A minibinder for a Vibrio DUF3775 protein

Our starting design is a 66-residue minibinder that lays a helix and a strand against a DUF3775 domain-containing protein from Vibrio. The structures are all models, and every statement about binding is a prediction drawn from a computed interface, with nothing measured.

The target, possibly one domain of the full protein: MNQNTQLTPFFVKVSARSGEVASRIVSQVILAPDADLAQDFAIFSLATDQSSLEWGEIDGAYEMGWEWAHEYYGAQEMTQEQLEVVSEFLKPITFNLEELIRDGGDWLEHNEEYKPNTSESQV

The starting binder: QIYLNEKEAVDFLLNDKKPISKKRKKEFFEIIKDFVAGDDDFILYTPDGEFDFSQETIDRILELLS

Backbone model:
């Protein structure tokens, strides 16, 4: 999974809502290793307080103590031709695993396959 | 963090540092329309800002660019 990862362009949608406010569909161009990571990074990127993200309770993440709910709304792979046209107007957002692990709230606790090398446990 | 109405978003998004042809603008909105099919209203989110659009606005833009 790690090392020499090629990034694929995705058009990613997130349904963002707060309280009884009607949801908004937030769309982003994400360069990521796969659609699942693109969707997670899309939520991470649009969050106001990334470290407050709580994963695993919905198909997406809550933010700021459930003040916001960010739900997966689909990811579609883009062709390189589509990316070339779109990127002249919209800067793509590039997936960064280290940022997501460090700053993405409890994301790593719900994505344990991305944990770094096992450390010796001490009691 | 910049929020713009639909016309301002189009102008801001397309009023870039370099000229972009009418053909390229048409290609862009055609691609976006395909990806957002079924969403009456949506936001294009980028590191540079948020741009609020509707299907009606995209359709009007494509009509003008035809």
């Amino acid at each position: 999974m790690n090392q020499n990862t090629q990034l694929t362009p995705f058009f990613v949608k997130v349904s963002a809502r707060s309280g009884e406010v009607a949801s908004r569909i937030v769309s982003q161009v994400i360069l990521a290793p796969d659609a699942d990571l693109a969707q997670d990074f899309a939520i991470f990127s649009l969050a106001t307080d990334q470290s407050s993200l709580e994963w695993g309770e919905i198909d997406g993440a809550y933010e700021m103590g459930w003040e916001w709910a960010h739900e997966y709304y689909g990811a579609q792979e883009m062709t390189q031709e589509q990316l070339e046209v779109v990127s002249e107007f919209l800067k793509p957002i590039t997936f960064n695993l280290e940022e997501l692990i460090r700053d993405g709230g409890d994301w790593l606790e719900h994505n344990e396959e991305y944990k770094p090398n096992t450390s010796e446990s001490q009691v | 963090q910049i929020y713009l109405n639909e016309k301002e978003a189009v102008d801001f998004l397309l009023n870039d540092k370099k000229p972009i042809s009418k053909k390229r603008k048409k290609e862009f909105f055609e691609i976006i329309k395909d990806f957002v099919a079924g969403d009456d209203d949506f936001i294009l989110y980028t590191p540079d800002g948020e741009f609020d659009f509707s299907q009606e606005t995209i359709d009007r833009i494509l009509e003008l660019l035809s």

The binder's second helix rests F28 and I31 against the target helix carrying V85, V86 and F89, and sets F35 among the target's F11, Q76, M78 and Q82. The binder's first strand pairs, through I43 and Y45, with the target's strand at I25 and S27. Salt bridges link binder R24 to target E88 and binder D39 to target K13. Each variant is made from the best design so far, the incumbent, and compared with it. Mutations always refer to the binder.

1. We begin with D39E, in the loop between the second helix and the first strand, where aspartate pairs with the target's K13 and touches its I25. Predicted binding doesn't move, so the starting design stays. The longer glutamate keeps I25 and gives up K13 for a hydrogen bond to the target's Y73, which looks like an even trade.

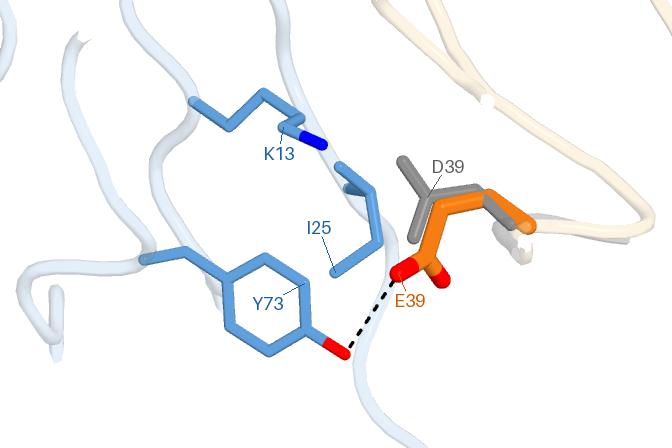
D39E beside the target's K13, I25 and Y73, with the old side chain gray, the new one orange and target residues blue. Each close-up shows one of several predicted models, with close polar atoms joined by dashes; the description keeps to bonds found in a majority of the models.

2. D39V replaces that same aspartate, the partner of the target's K13 and I25. Predicted affinity improves, and this variant becomes the incumbent. Valine touches only I25, while binder F42 gains contact with I25 and binder Y45 with the target's S45. The salt bridge is evidently dispensable, and a small nonpolar group may sit comfortably against the isoleucine.

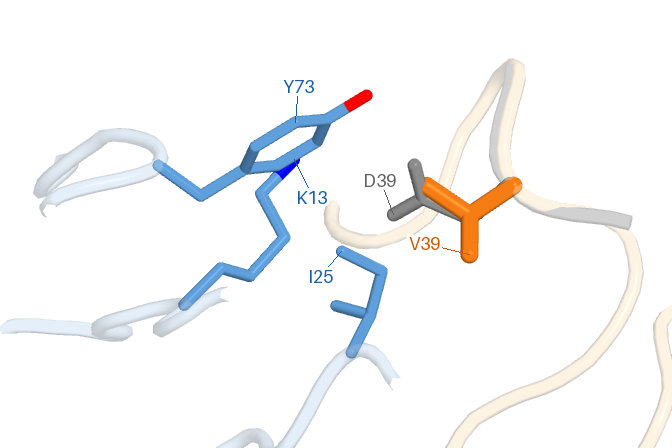
D39V with the target's K13, I25 and Y73.

3. F28L changes the second-helix residue that lies against the target's V86, F89 and L90. Modelled binding deteriorates sharply, and we keep the incumbent. No reliable pose emerges, so there are no new contacts to inspect. Since leucine is also hydrophobic, this patch probably needs the size or flat shape of the ring.

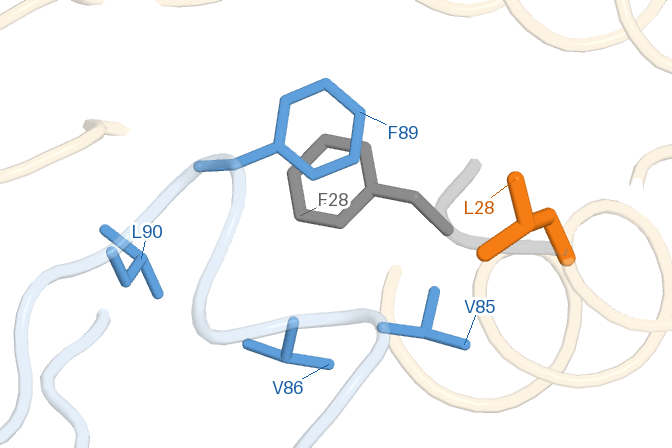
F28L with the target's V85, V86, F89 and L90.

4. R24K/F28Y/F35P alters the second helix throughout. R24 pairs with the target's E88, F28 covers its V86, F89 and L90, and F35 nestles among its F11, Q76, M78 and Q82. The complex is predicted to form far less readily, and the variant is dropped. The model cannot place it with confidence. Proline tends to disrupt helices, and tyrosine brings a hydroxyl to a greasy patch, but we cannot apportion the blame.

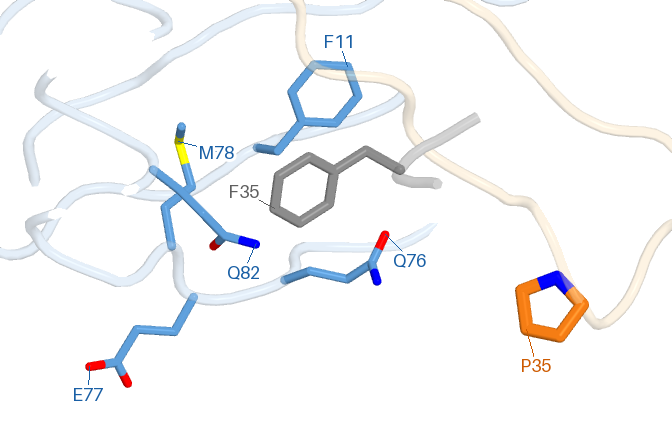
F35P, laid onto the incumbent's pose, with the target's F11, Q76, M78 and Q82.

5. In F35K/D41N/D48I, the old residues are F35 in its pocket by the target's F11 and M78, strand residue D41, which grazes the target's I25, and loop residue D48, paired with the target's K91. The combination severely impairs predicted binding and is set aside. Again the placement is uncertain. Putting a charge in a largely nonpolar pocket is a plausible cause, though removing the partner of K91 could contribute.

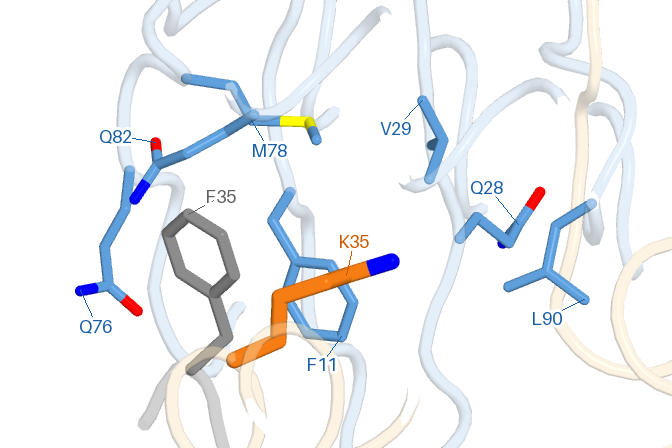
F35K, laid onto the incumbent's pose, with the target's F11, Q76, M78 and Q82.

6. Next is E27Q/F42K/Y45R. On the helix, E27 touches the target's V85. On the strand, F42 meets the target's I25, while Y45 pairs with its S27 and spreads over its V26, Q28, S45, L46 and I93. Computed affinity declines, so the incumbent stands. Q27 keeps its contact, but K42 and R45 find no lasting partners, and the pose shifts, with binder L65 now pairing with the target's S27. Swapping both rings for charges probably destabilizes the original strand pairing.

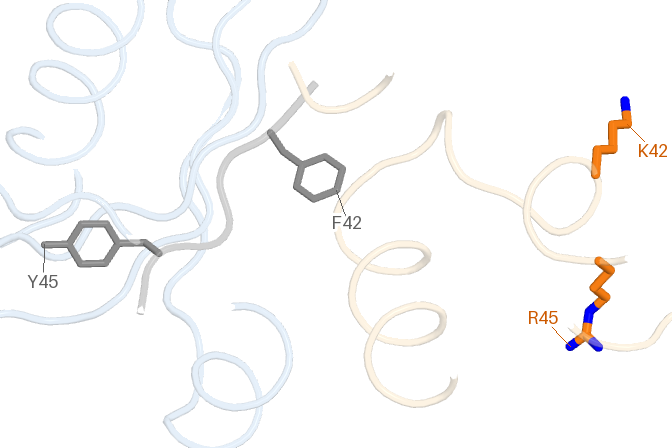
Y45R and F42K, with the old binder laid onto the new pose and no target residue near enough to draw.

7. Now take I32M/F35Q/D48E. I32 touches the target's F11, F35 fills the pocket beside it, and D48 pairs with the target's K91. Binding deteriorates greatly in the model, and nothing is carried forward. M32 still reaches F11, and E48 trades the salt bridge for a hydrogen bond to K91's backbone. Q35 hydrogen-bonds to the target's K13 and Q76 but loses M78 and Q82. Polar bonds may be poor compensation for a buried ring, although the mutations are not separated here.

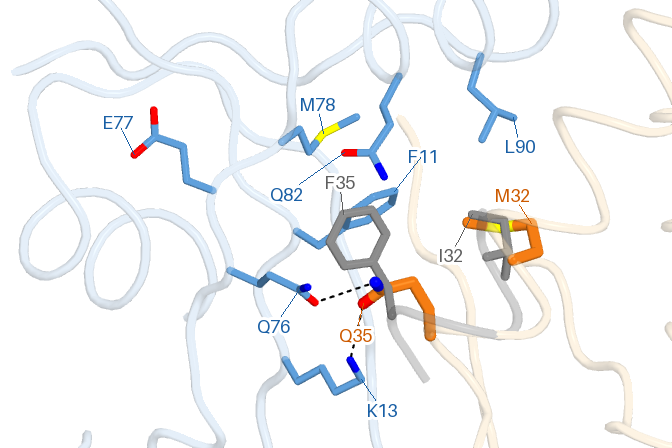
F35Q and I32M with the target's F11, K13, Q76, M78 and Q82.

8. E27L changes only the helix residue that leans on the target's V85. The complex is expected to form about as readily, and the incumbent remains. Leucine makes the same contact as glutamate, suggesting that extra hydrophobicity buys little here.

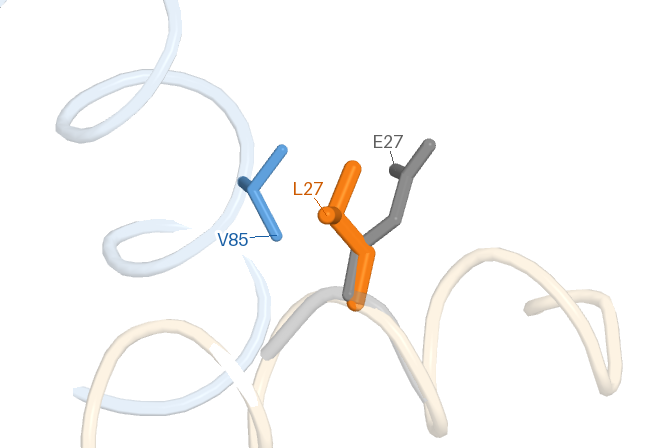
E27L beside the target's V85.

9. V10A/V39E/Y45F combines V10, in the first helix and without a regular target partner, V39, against the target's I25, and Y45, whose contacts include a hydrogen bond to the backbone of the target's S45. Together they leave predicted binding about where it is, so we keep the incumbent. A10 stays off the interface, and E39 again finds the target's Y73. F45 loses that hydrogen bond but preserves the packing and strand pairing, so the ring seems to matter more than its hydroxyl. Given variants 1 and 2, we might expect E39 to cost something; the other mutations may mask that.

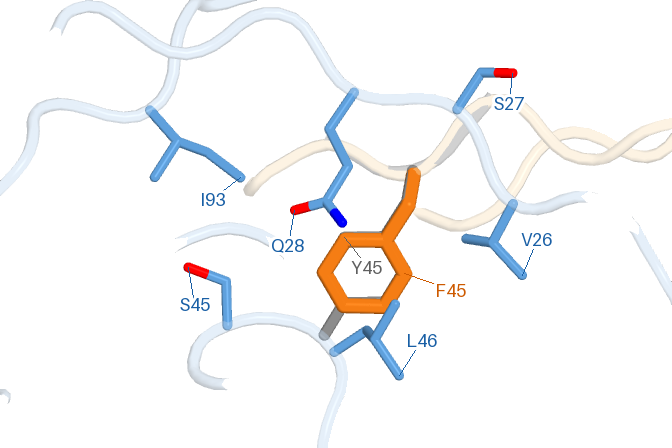
Y45F with the target's V26, S27, Q28, S45, L46 and I93.

10. V39L/D41H/L44R runs from the loop into the strand, where V39 touches the target's I25, D41 only brushes it, and L44 rests on the target's L90. Predicted affinity falls steeply, and the variant is discarded. It yields no trustworthy pose. An arginine forced against L90 is a natural suspect, but the other mutations may share responsibility.

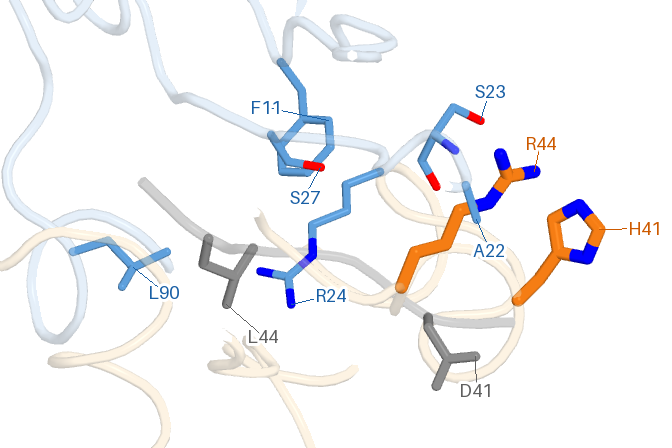
L44R and D41H, laid onto the incumbent's pose, with the target's F11, R24, S27 and L90.

11. With E27K/T46S/F51M, we change E27, beside the target's V85, along with T46 and F51, which touch the target's L90 from the first and second strands. Modelled binding improves, and this becomes the incumbent. K27 and S46 keep their predecessors' contacts, M51 hardly reaches L90, and a few contacts elsewhere vanish, so the contacts don't explain the gain. Lysine may suit a target helix bearing E81, E84 and E88, but no single mutation can take the credit.

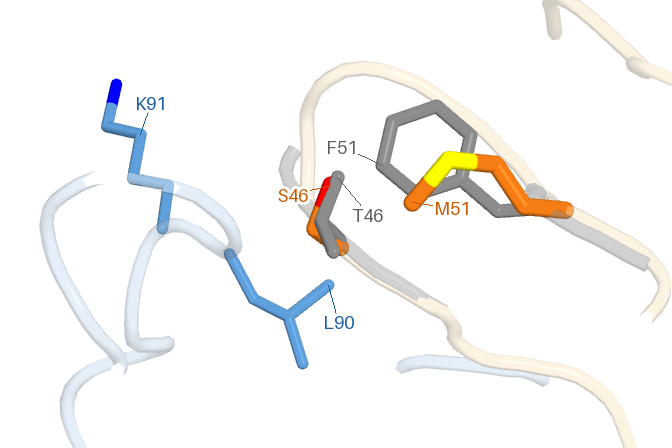
T46S and F51M with the target's L90 and K91.

12. P19E falls in a loop, at a proline with no persistent target contact. The complex is predicted to form as readily as before, and the mutation is not kept. Glutamate finds no partner either, as we would expect away from the interface.

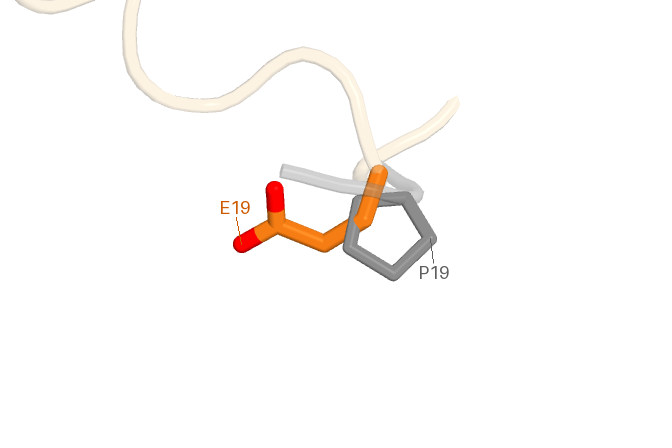
P19E, with no target residue close enough to draw.

13. R24M/F28M/F35I returns to the second helix, where R24 pairs with the target's E88, F28 lies on its V86 and F89, and F35 occupies the pocket by its F11. This badly impairs predicted binding, and the incumbent holds. No dependable pose is found. The replacements are all hydrophobic, so greasiness alone seems insufficient when both rings and the salt bridge go together.

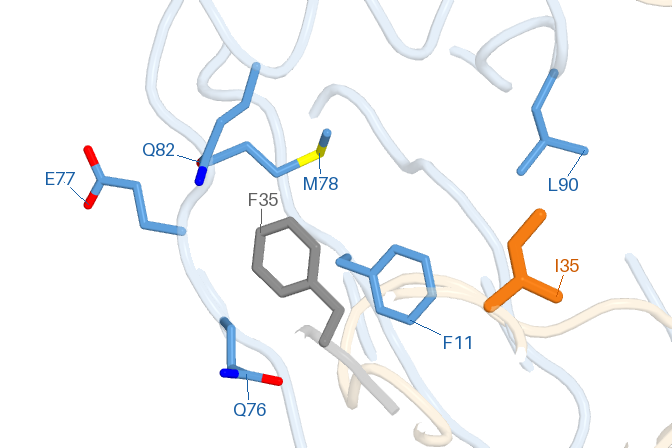
F35I, laid onto the incumbent's pose, with the target's F11, Q76, M78 and Q82.

14. S46V alters the strand serine that touches the target's L90. Computed affinity declines, so serine stays. Valine still touches L90, and binder F28 even regains contact with it, leaving no obvious explanation in the contacts. Perhaps branching next to the backbone, which valine shares with the original threonine, is awkward here.

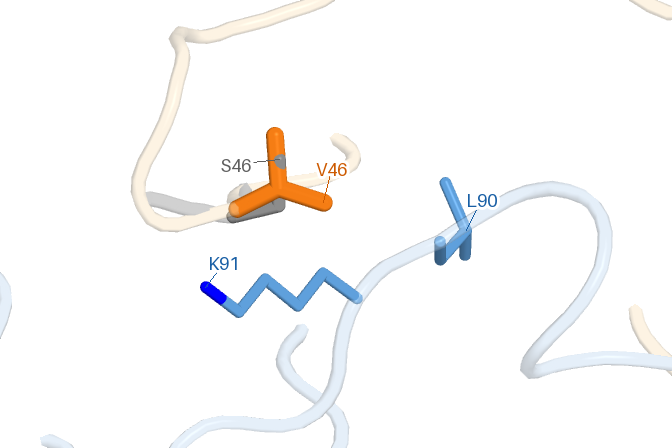
S46V with the target's L90 and K91.

15. V36L changes a second-helix residue that touches only the target's F11. Binding improves in the model, giving us a new incumbent. Leucine keeps F11 and extends to the target's K13 and S27, while binder I43 gains a backbone hydrogen bond to S27. The longer side chain probably fills space that valine leaves open.

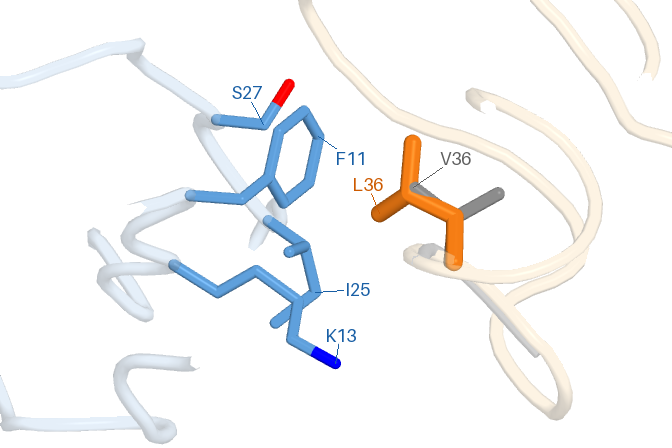
V36L with the target's F11, K13, I25 and S27.

16. S46W revisits the serine beside the target's L90. The complex is expected to form about as readily, so the incumbent stays. Tryptophan also touches just L90. That so large a residue is tolerated argues against bulk as valine's problem and fits the idea about branching, without proving it.

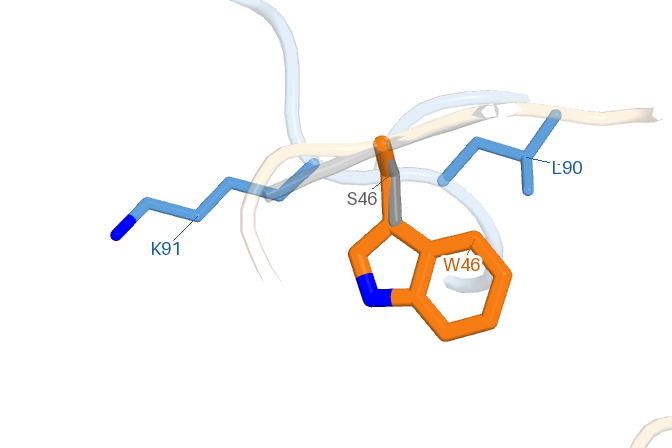
S46W with the target's L90 and K91.

The best design overall is variant 15, which carries E27K/V36L/D39V/T46S/F51M and is predicted to bind far better than the start. Its interface is modelled with confidence and includes a salt bridge from binder K27 to target E81.

Its sequence: QIYLNEKEAVDFLLNDKKPISKKRKKKFFEIIKDFLAGVDDFILYSPDGEMDFSQETIDRILELLS

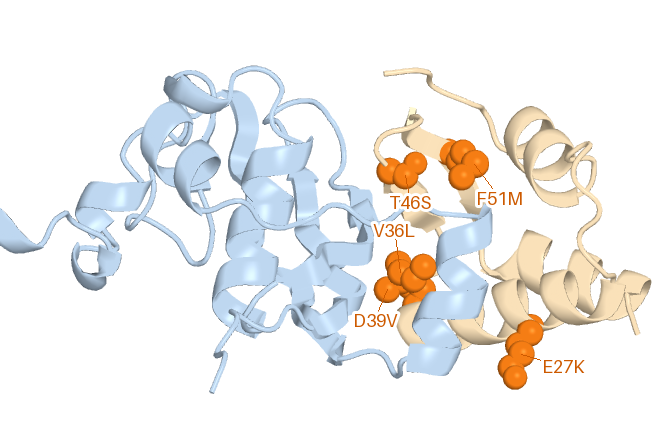
The final complex, with the target pale blue, the binder pale orange and side chains that differ from the start as orange spheres.

So what does this target want? The predictions favor phenylalanine at binder position 28, over the target's V86 and F89, and at 35, beside the target's F11 and M78, although 35 is only ever changed alongside other positions. They favor a strand that pairs with the target's I25 and S27, with an aromatic ring at binder position 45 and, less certainly, nonpolar residues at 42 and 44. Around that core, they prefer leucine to valine at 36 and valine to aspartate at 39. Position 46 accepts serine or tryptophan, and position 27 is permissive, with lysine offering a partner to the target's E81. What they disfavor is valine at 46, leucine at 28, and combinations that strip out the helix's rings or put charges in place of the strand's nonpolar contacts.